Student: The target is the nucleotide exchange factor GrpE: MSLSRPSTPRKEPERQQVDTRPPGADDLDPVTVEKRIQELVEALDAALLEWRALFRAHKEADRNFDQAYALAKINVDKDVPYNDRGQYATLETMDEREAKDIALEAFKYAEERLDAIKKALSAWQSLSNSIRAAYLNAR

The starting binder is this nanobody: QVQLVESGGGLVQAEGSLRLSCLVSGDISIILSMGWYRQAPGKQREFVARINILDRIKYADSVRGRFTISKDNSKKTLYLQMGSLQPEDTAVYYCRLLSSGFYWGQGTQVTVSS

Structure prediction before any mutation:
Amino acid sequence: MSLSRPSTPRKEPERQQVDTRPPGADDLDPVTVEKRIQELVEALDAALLEWRALFRAHKEADRNFDQAYALAKINVDKDVPYNDRGQYATLETMDEREAKDIALEAFKYAEERLDAIKKALSAWQSLSNSIRAAYLNAR
Amino acid sequence: QVQLVESGGGLVQAEGSLRLSCLVSGDISIILSMGWYRQAPGKQREFVARINILDRIKYADSVRGRFTISKDNSKKTLYLQMGSLQPEDTAVYYCRLLSSGFYWGQGTQVTVSS
């Protein structure tokens, strides 16, 4: 999976976001509609792969944090009062919490992107069907 | 096995510029965050800058406005453009990568003379 926006020219097609706007009244050209549908189908494939990868990363970071936190509580100095052991574990596992938070946010973003692509594709397919029906009825 | 190799350090005069690079190699599925830390002699390692998978950037207050973090995914490389360098910026600079675990580079020396 690609990450980054360097200042030099960028050729990363996976980081470009496909236009997810729904069709409007001016989108009646069948060639244009078919092109949009194909673009959205390709974007859907890429978005699903990204979603799967980020889902796995989210689950892994979550498990890693849970394990690190439990170990930190077990390994706390015996002189630390029982009620303070949670604060100790929190301080010892801030990096793992950061990883969990980043992975969750990235996963949620991928879900929102996937949903937007699905909705746009459905709207453009519906327009395509209406155009085809109008063409057949004109006979 | 993930490896991080820093480069671009060296000796520079105050107010000068340097660009650090960190090349990522090995098998890694997802990079959640990458960043730079630094450690001056006798001091603890401190945060400098990071960029995460959503391209959100954070800088330490001491470098904000002078340093710019960036990355090139096609080259699997993280960059730190350092401008307006001061003697206080003298340190070993380390690349850190966050994925399923944490990985550190071996560091590159930056020395800023007056």

Tutor: Every structure and outcome here comes from computation, with nothing measured in an experiment.

Student: Numbering sequentially along each chain, the first candidate swaps the binder's Asp55 to Trp and Arg96 to Tyr. What happens?

Tutor: Predicted affinity decreases sharply. Asp55, in CDR2, has no consistent partner, but Arg96, in CDR3, forms salt bridges with the target's Asp95 and Glu98. Tyrosine has no positive charge to offer those acids, and the candidate has no reliable modelled placement. Losing the charge is a plausible cause, though the bulky tryptophan may contribute. The starting design stays the parent.

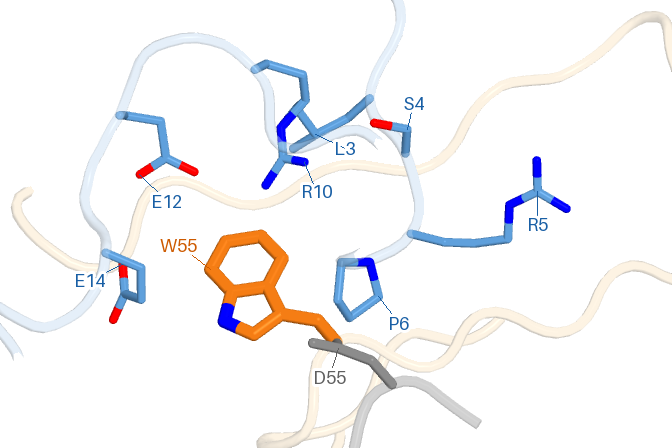
Asp55 to Trp with target residues including Arg5, Pro6 and Arg10, showing the old side chain in gray, the new in orange and the target's residues in blue. Each close-up shows one of several predicted models, with close polar atoms joined by dashes; only those that persist from model to model count as bonds in the text.

Student: What about Ser29 to Thr with Asp55 to Tyr?

Tutor: This pair decreases predicted affinity and is dropped. Neither Ser29, in CDR1, nor Asp55 holds a lasting contact in the parent, and the candidate's position is uncertain. Both swaps add bulk, but the contacts don't explain the loss.

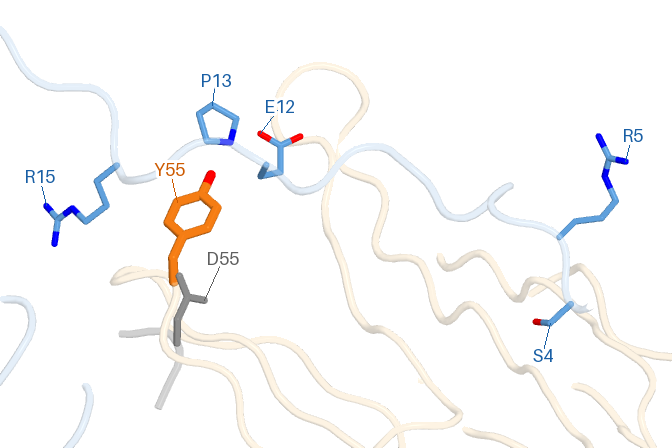
Asp55 to Tyr, with target residues including Arg5, Glu12 and Arg15.

Student: And Ser29 to Gly with Ile30 to Val?

Tutor: Predicted affinity increases, so this becomes the parent. Position 29 has no stable contact before or after. Its CDR1 neighbour Ile30 rests against the target's Leu54 and Ala57, whereas the shorter valine meets Ala53 and Ala57 as the binder repositions. A flexible glycine and a smaller hydrophobic group may let the loop settle better against this helix, but their effects can't be separated.

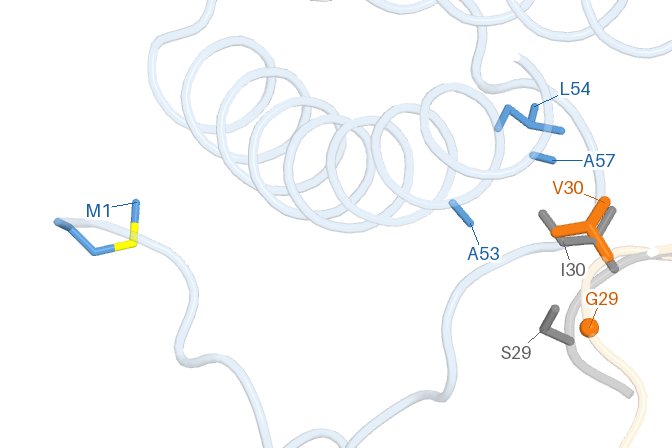
Ser29 to Gly and Ile30 to Val, with the target's Ala53, Leu54 and Ala57.

Student: How does Arg96 to His with Ser100 to Glu fare?

Tutor: There is a large decrease in predicted affinity, and the parent stands. Its Arg96 lies against the target's Asp95 and pairs with both Asp95 and Glu98, while Ser100, also in CDR3, makes a backbone hydrogen bond to the target's Asn64. The candidate can't be placed with confidence. Histidine is shorter and mostly neutral, and glutamate brings negative charge toward an acidic surface, so either could hurt.

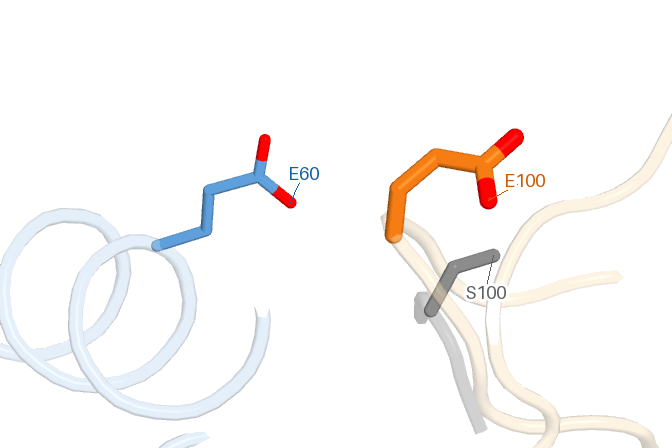
Ser100 to Glu, with the target's Glu60.

Student: What does Arg96 to Thr do alone?

Tutor: It decreases predicted affinity steeply and is discarded. No dependable complex emerges, and this time position 96 alone is responsible. Short, neutral threonine probably lacks both the reach and the charge needed for the target's Asp95 and Glu98, which fits the tyrosine and histidine candidates too.

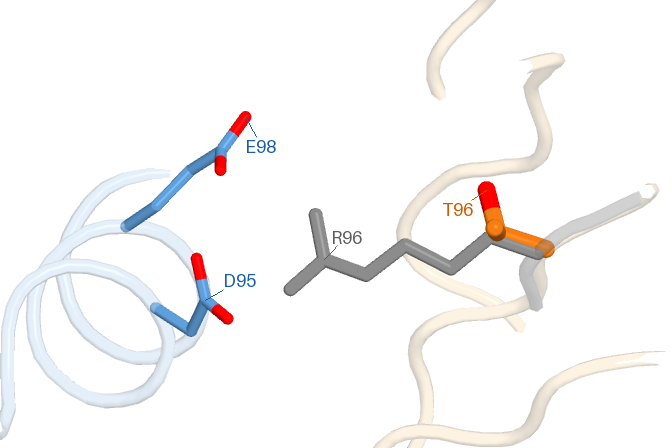
Arg96 to Thr overlaid on the parent's pose, with the target's Asp95 and Glu98.

Student: What happens with Asn52 to Leu?

Tutor: Predicted affinity decreases greatly, so asparagine stays. This CDR2 residue only grazes the target's Ile102. Leucine might seem a natural partner for isoleucine, yet it leaves the binder without a convincing placement. The site may be too tight for it or may need a polar group, but the contacts don't settle that.

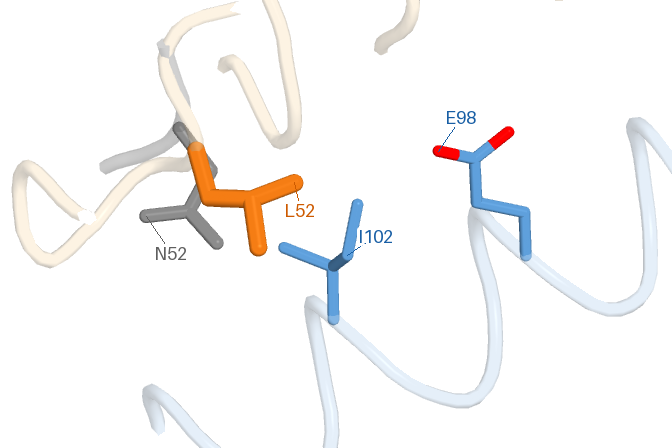
Asn52 to Leu overlaid on the parent's pose, with the target's Glu98 and Ile102.

Student: And Leu54 to Val together with Arg96 to Tyr?

Tutor: Again predicted affinity decreases heavily, and neither swap is kept. The binder's Leu54, in CDR2, nestles against Glu105, Ala106 and Tyr109 on a target helix. Valine may be too short for that patch, though there is no trustworthy pose to inspect. Since replacing Arg96 can be so costly by itself, this says little about valine.

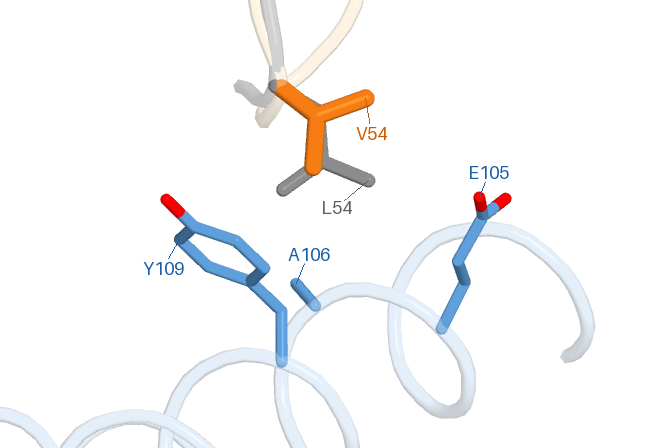
Leu54 to Val overlaid on the parent's pose, with the target's Glu105, Ala106 and Tyr109.

Student: How about Ser33 to Arg with Leu54 to Glu?

Tutor: The result is a steep decrease in predicted affinity, leaving the parent unchanged. Ser33, in CDR1, just brushes the target's Ile102, and the candidate has no well-defined placement. Arginine could crowd that spot, while glutamate trades leucine's hydrophobic packing for a negative charge near the target's Glu105. Either or both may be at fault.

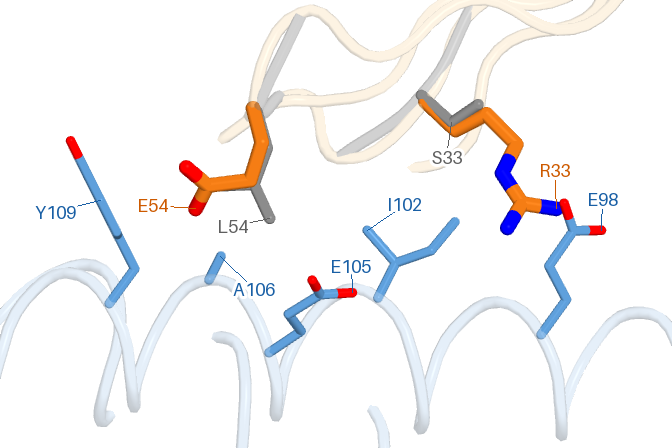
Ser33 to Arg and Leu54 to Glu overlaid on the parent's pose, with target residues including Ile102, Glu105 and Tyr109.

Student: What does Leu98 to Ser do?

Tutor: Predicted affinity increases greatly, making this the parent. Leu98, in CDR3, presses against the target's Ala99, which serine hardly reaches. The binder moves, and its Leu54 loses contact with the target's Tyr109, while Arg96 gives up its salt bridge to Glu98. Those losses don't explain a gain. One possibility is that leucine props the loop away from the helix, and a small residue allows a better overall fit.

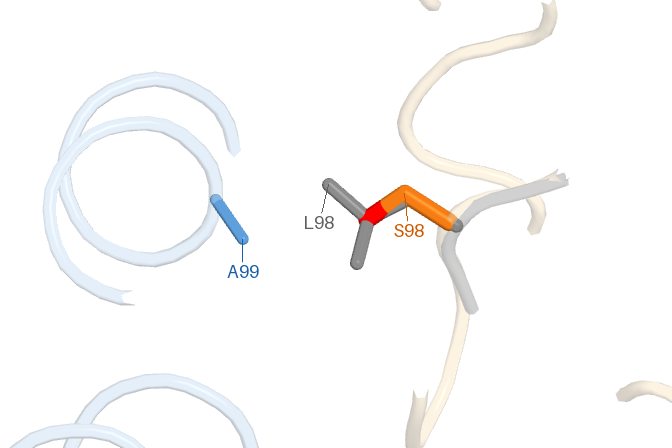
Leu98 to Ser with the target's Ala99, the earlier binder overlaid on this candidate's pose.

Student: What about Gly29 to Asn with Phe102 to Lys?

Tutor: Together they decrease predicted affinity, so both are set aside. In a shifted pose, Asn29 hydrogen bonds to the target's Arg56 and the backbone of its Ala53, where glycine has no regular partner. The binder's Phe102, in CDR3, lies across the target's Asp95 and Glu96, and lysine replaces that packing with a salt bridge to Glu96. New polar contacts must compete with water, and these may not repay the loss of the ring or of glycine's flexibility.

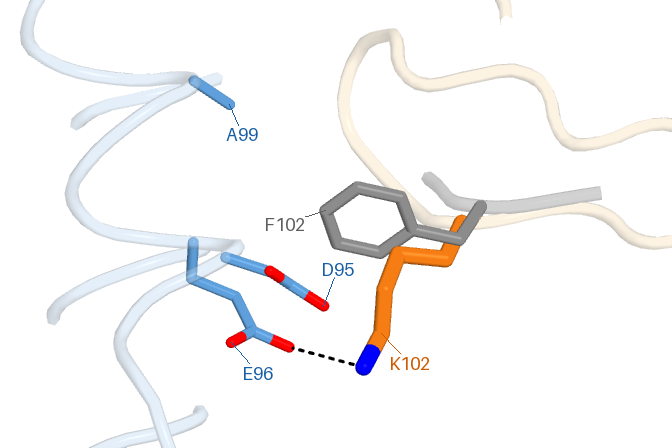
Phe102 to Lys, with the target's Asp95, Glu96 and Ala99.

Student: And Ile28 to Thr with Asn52 to Thr?

Tutor: Here predicted affinity increases, and both swaps enter the parent. Position 28, in CDR1, has no persistent contact either way. Asn52 by now sits against the target's Ile102, as does threonine, and the binder adjusts so that its Leu54 regains the target's Tyr109. Threonine offers a methyl group while staying compact and polar, which may suit position 52 where leucine doesn't. Still, the gain belongs to the pair.

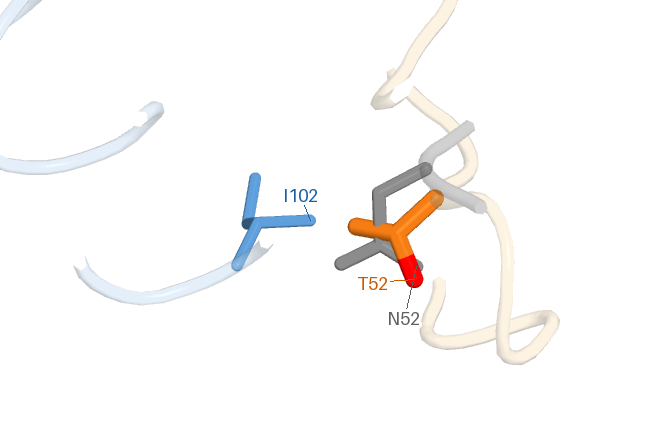
Asn52 to Thr, with the target's Ile102.

Student: How does Leu32 to Phe with Asp55 to Val fare?

Tutor: Predicted affinity decreases, and the parent is retained. Leu32, in CDR1, contacts the target's Ala99 and Ala103. Phenylalanine keeps Ala103, leaves Ala99 and reaches Ala57, Ala61 and Ile102, while the binder's Ile53 gains packing against Ala106. However, the parent's Asp55 now leans on the target's Lys11 and forms a salt bridge with it, and valine finds no partner. That loss may outweigh the added packing, or the ring may fit awkwardly.

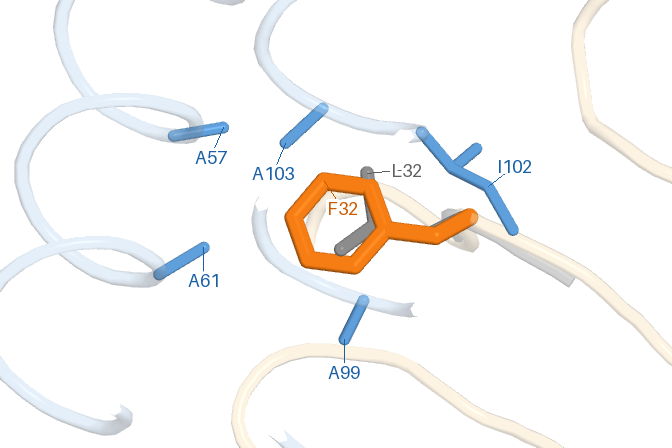
Leu32 to Phe, with the target's Ala57, Ala61, Ala99, Ile102 and Ala103.

Student: What about Leu32 to Ala with Phe102 to Ile?

Tutor: That brings a large decrease in predicted affinity and isn't carried forward. The candidate's placement is unresolved. Alanine is probably too short to cover the target's Ala99 and Ala103, and isoleucine lacks the flat ring that rests on Asp95 and Glu96. How the loss divides between them is unknown.

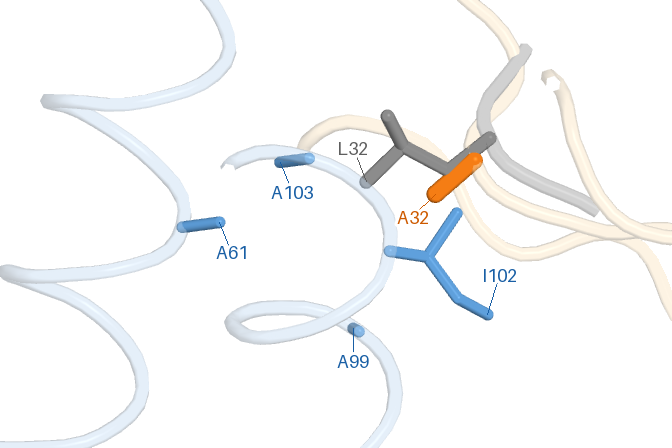
Leu32 to Ala overlaid on the parent's pose, with the target's Ala61, Ala99, Ile102 and Ala103.

Student: And Ile53 to Leu with Lys58 to Glu?

Tutor: With these CDR2 swaps, predicted affinity decreases, so the parent remains. Ile53 only skims the target's Leu54, Ile102 and Ala106. Leucine settles onto Ala106, but the binder shifts and its Val30 leaves the target's Ala53. Meanwhile, Lys58 lightly touches the target's Glu98, and glutamate puts a like charge beside it. Repulsion is a reasonable suspect, although the altered packing could also matter.

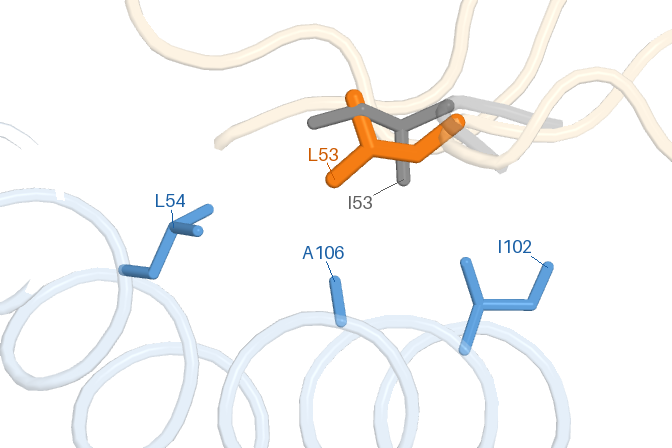
Ile53 to Leu, with the target's Leu54, Ile102 and Ala106.

Student: What does Ser98 to Gln do?

Tutor: It decreases predicted affinity, and serine is kept. Glutamine hydrogen bonds to the backbone of the target's Asp95 and sits against Ala99, which serine scarcely meets. But the pose changes, and the binder's Leu32 loses its own contact with Ala99. Both leucine and glutamine touch Ala99 more and fare worse than serine, suggesting that small size matters more here than polarity.

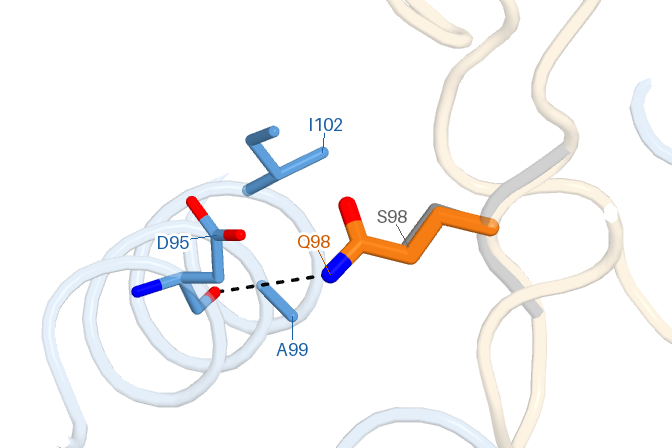
Ser98 to Gln with the target's Asp95, Ala99 and Ile102, the parent overlaid on this candidate's pose.

Student: Which design comes out best overall?

Tutor: The one carrying Ile28 to Thr, Ser29 to Gly, Ile30 to Val, Asn52 to Thr and Leu98 to Ser. Its predicted affinity is far above the starting design's, and its interface is modelled with confidence.

Its sequence is: QVQLVESGGGLVQAEGSLRLSCLVSGDTGVILSMGWYRQAPGKQREFVARITILDRIKYADSVRGRFTISKDNSKKTLYLQMGSLQPEDTAVYYCRLSSSGFYWGQGTQVTVSS

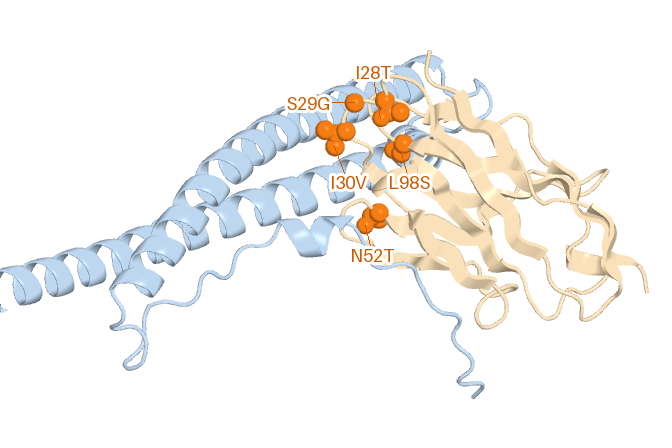
The whole final complex, with the target in pale blue, the binder in pale orange and side chains that differ from the start as orange spheres.

Student: So what does this target want from a binder?

Tutor: The predictions favor positive charges facing its helical acids. The binder's Arg96 pairs with the target's Asp95, and every candidate replacing it fares far worse. The binder's Arg50 and Arg56 pair with Glu98 and Glu105, though no swap tests them, and its Asp55 complements the target's Lys11.

They also favor moderately sized side chains packing along the helices: the binder's Val30 on the target's Ala53 and Ala57, Leu32 on Ala99 and Ala103, Thr52 on Ile102, and Leu54 on Glu105, Ala106 and Tyr109. In CDR3, they favor a small serine at 98 and appear to prefer keeping the aromatic Phe102 over the target's Asp95 and Glu96.

On the binder, they disfavor losing Arg96, leucine at 52 and bulk at 98. Acids at 54, 58 or 100 also look risky, although that evidence comes only from paired swaps. Above all, they favor side chains that fit together, since added contacts alone don't ensure higher predicted affinity.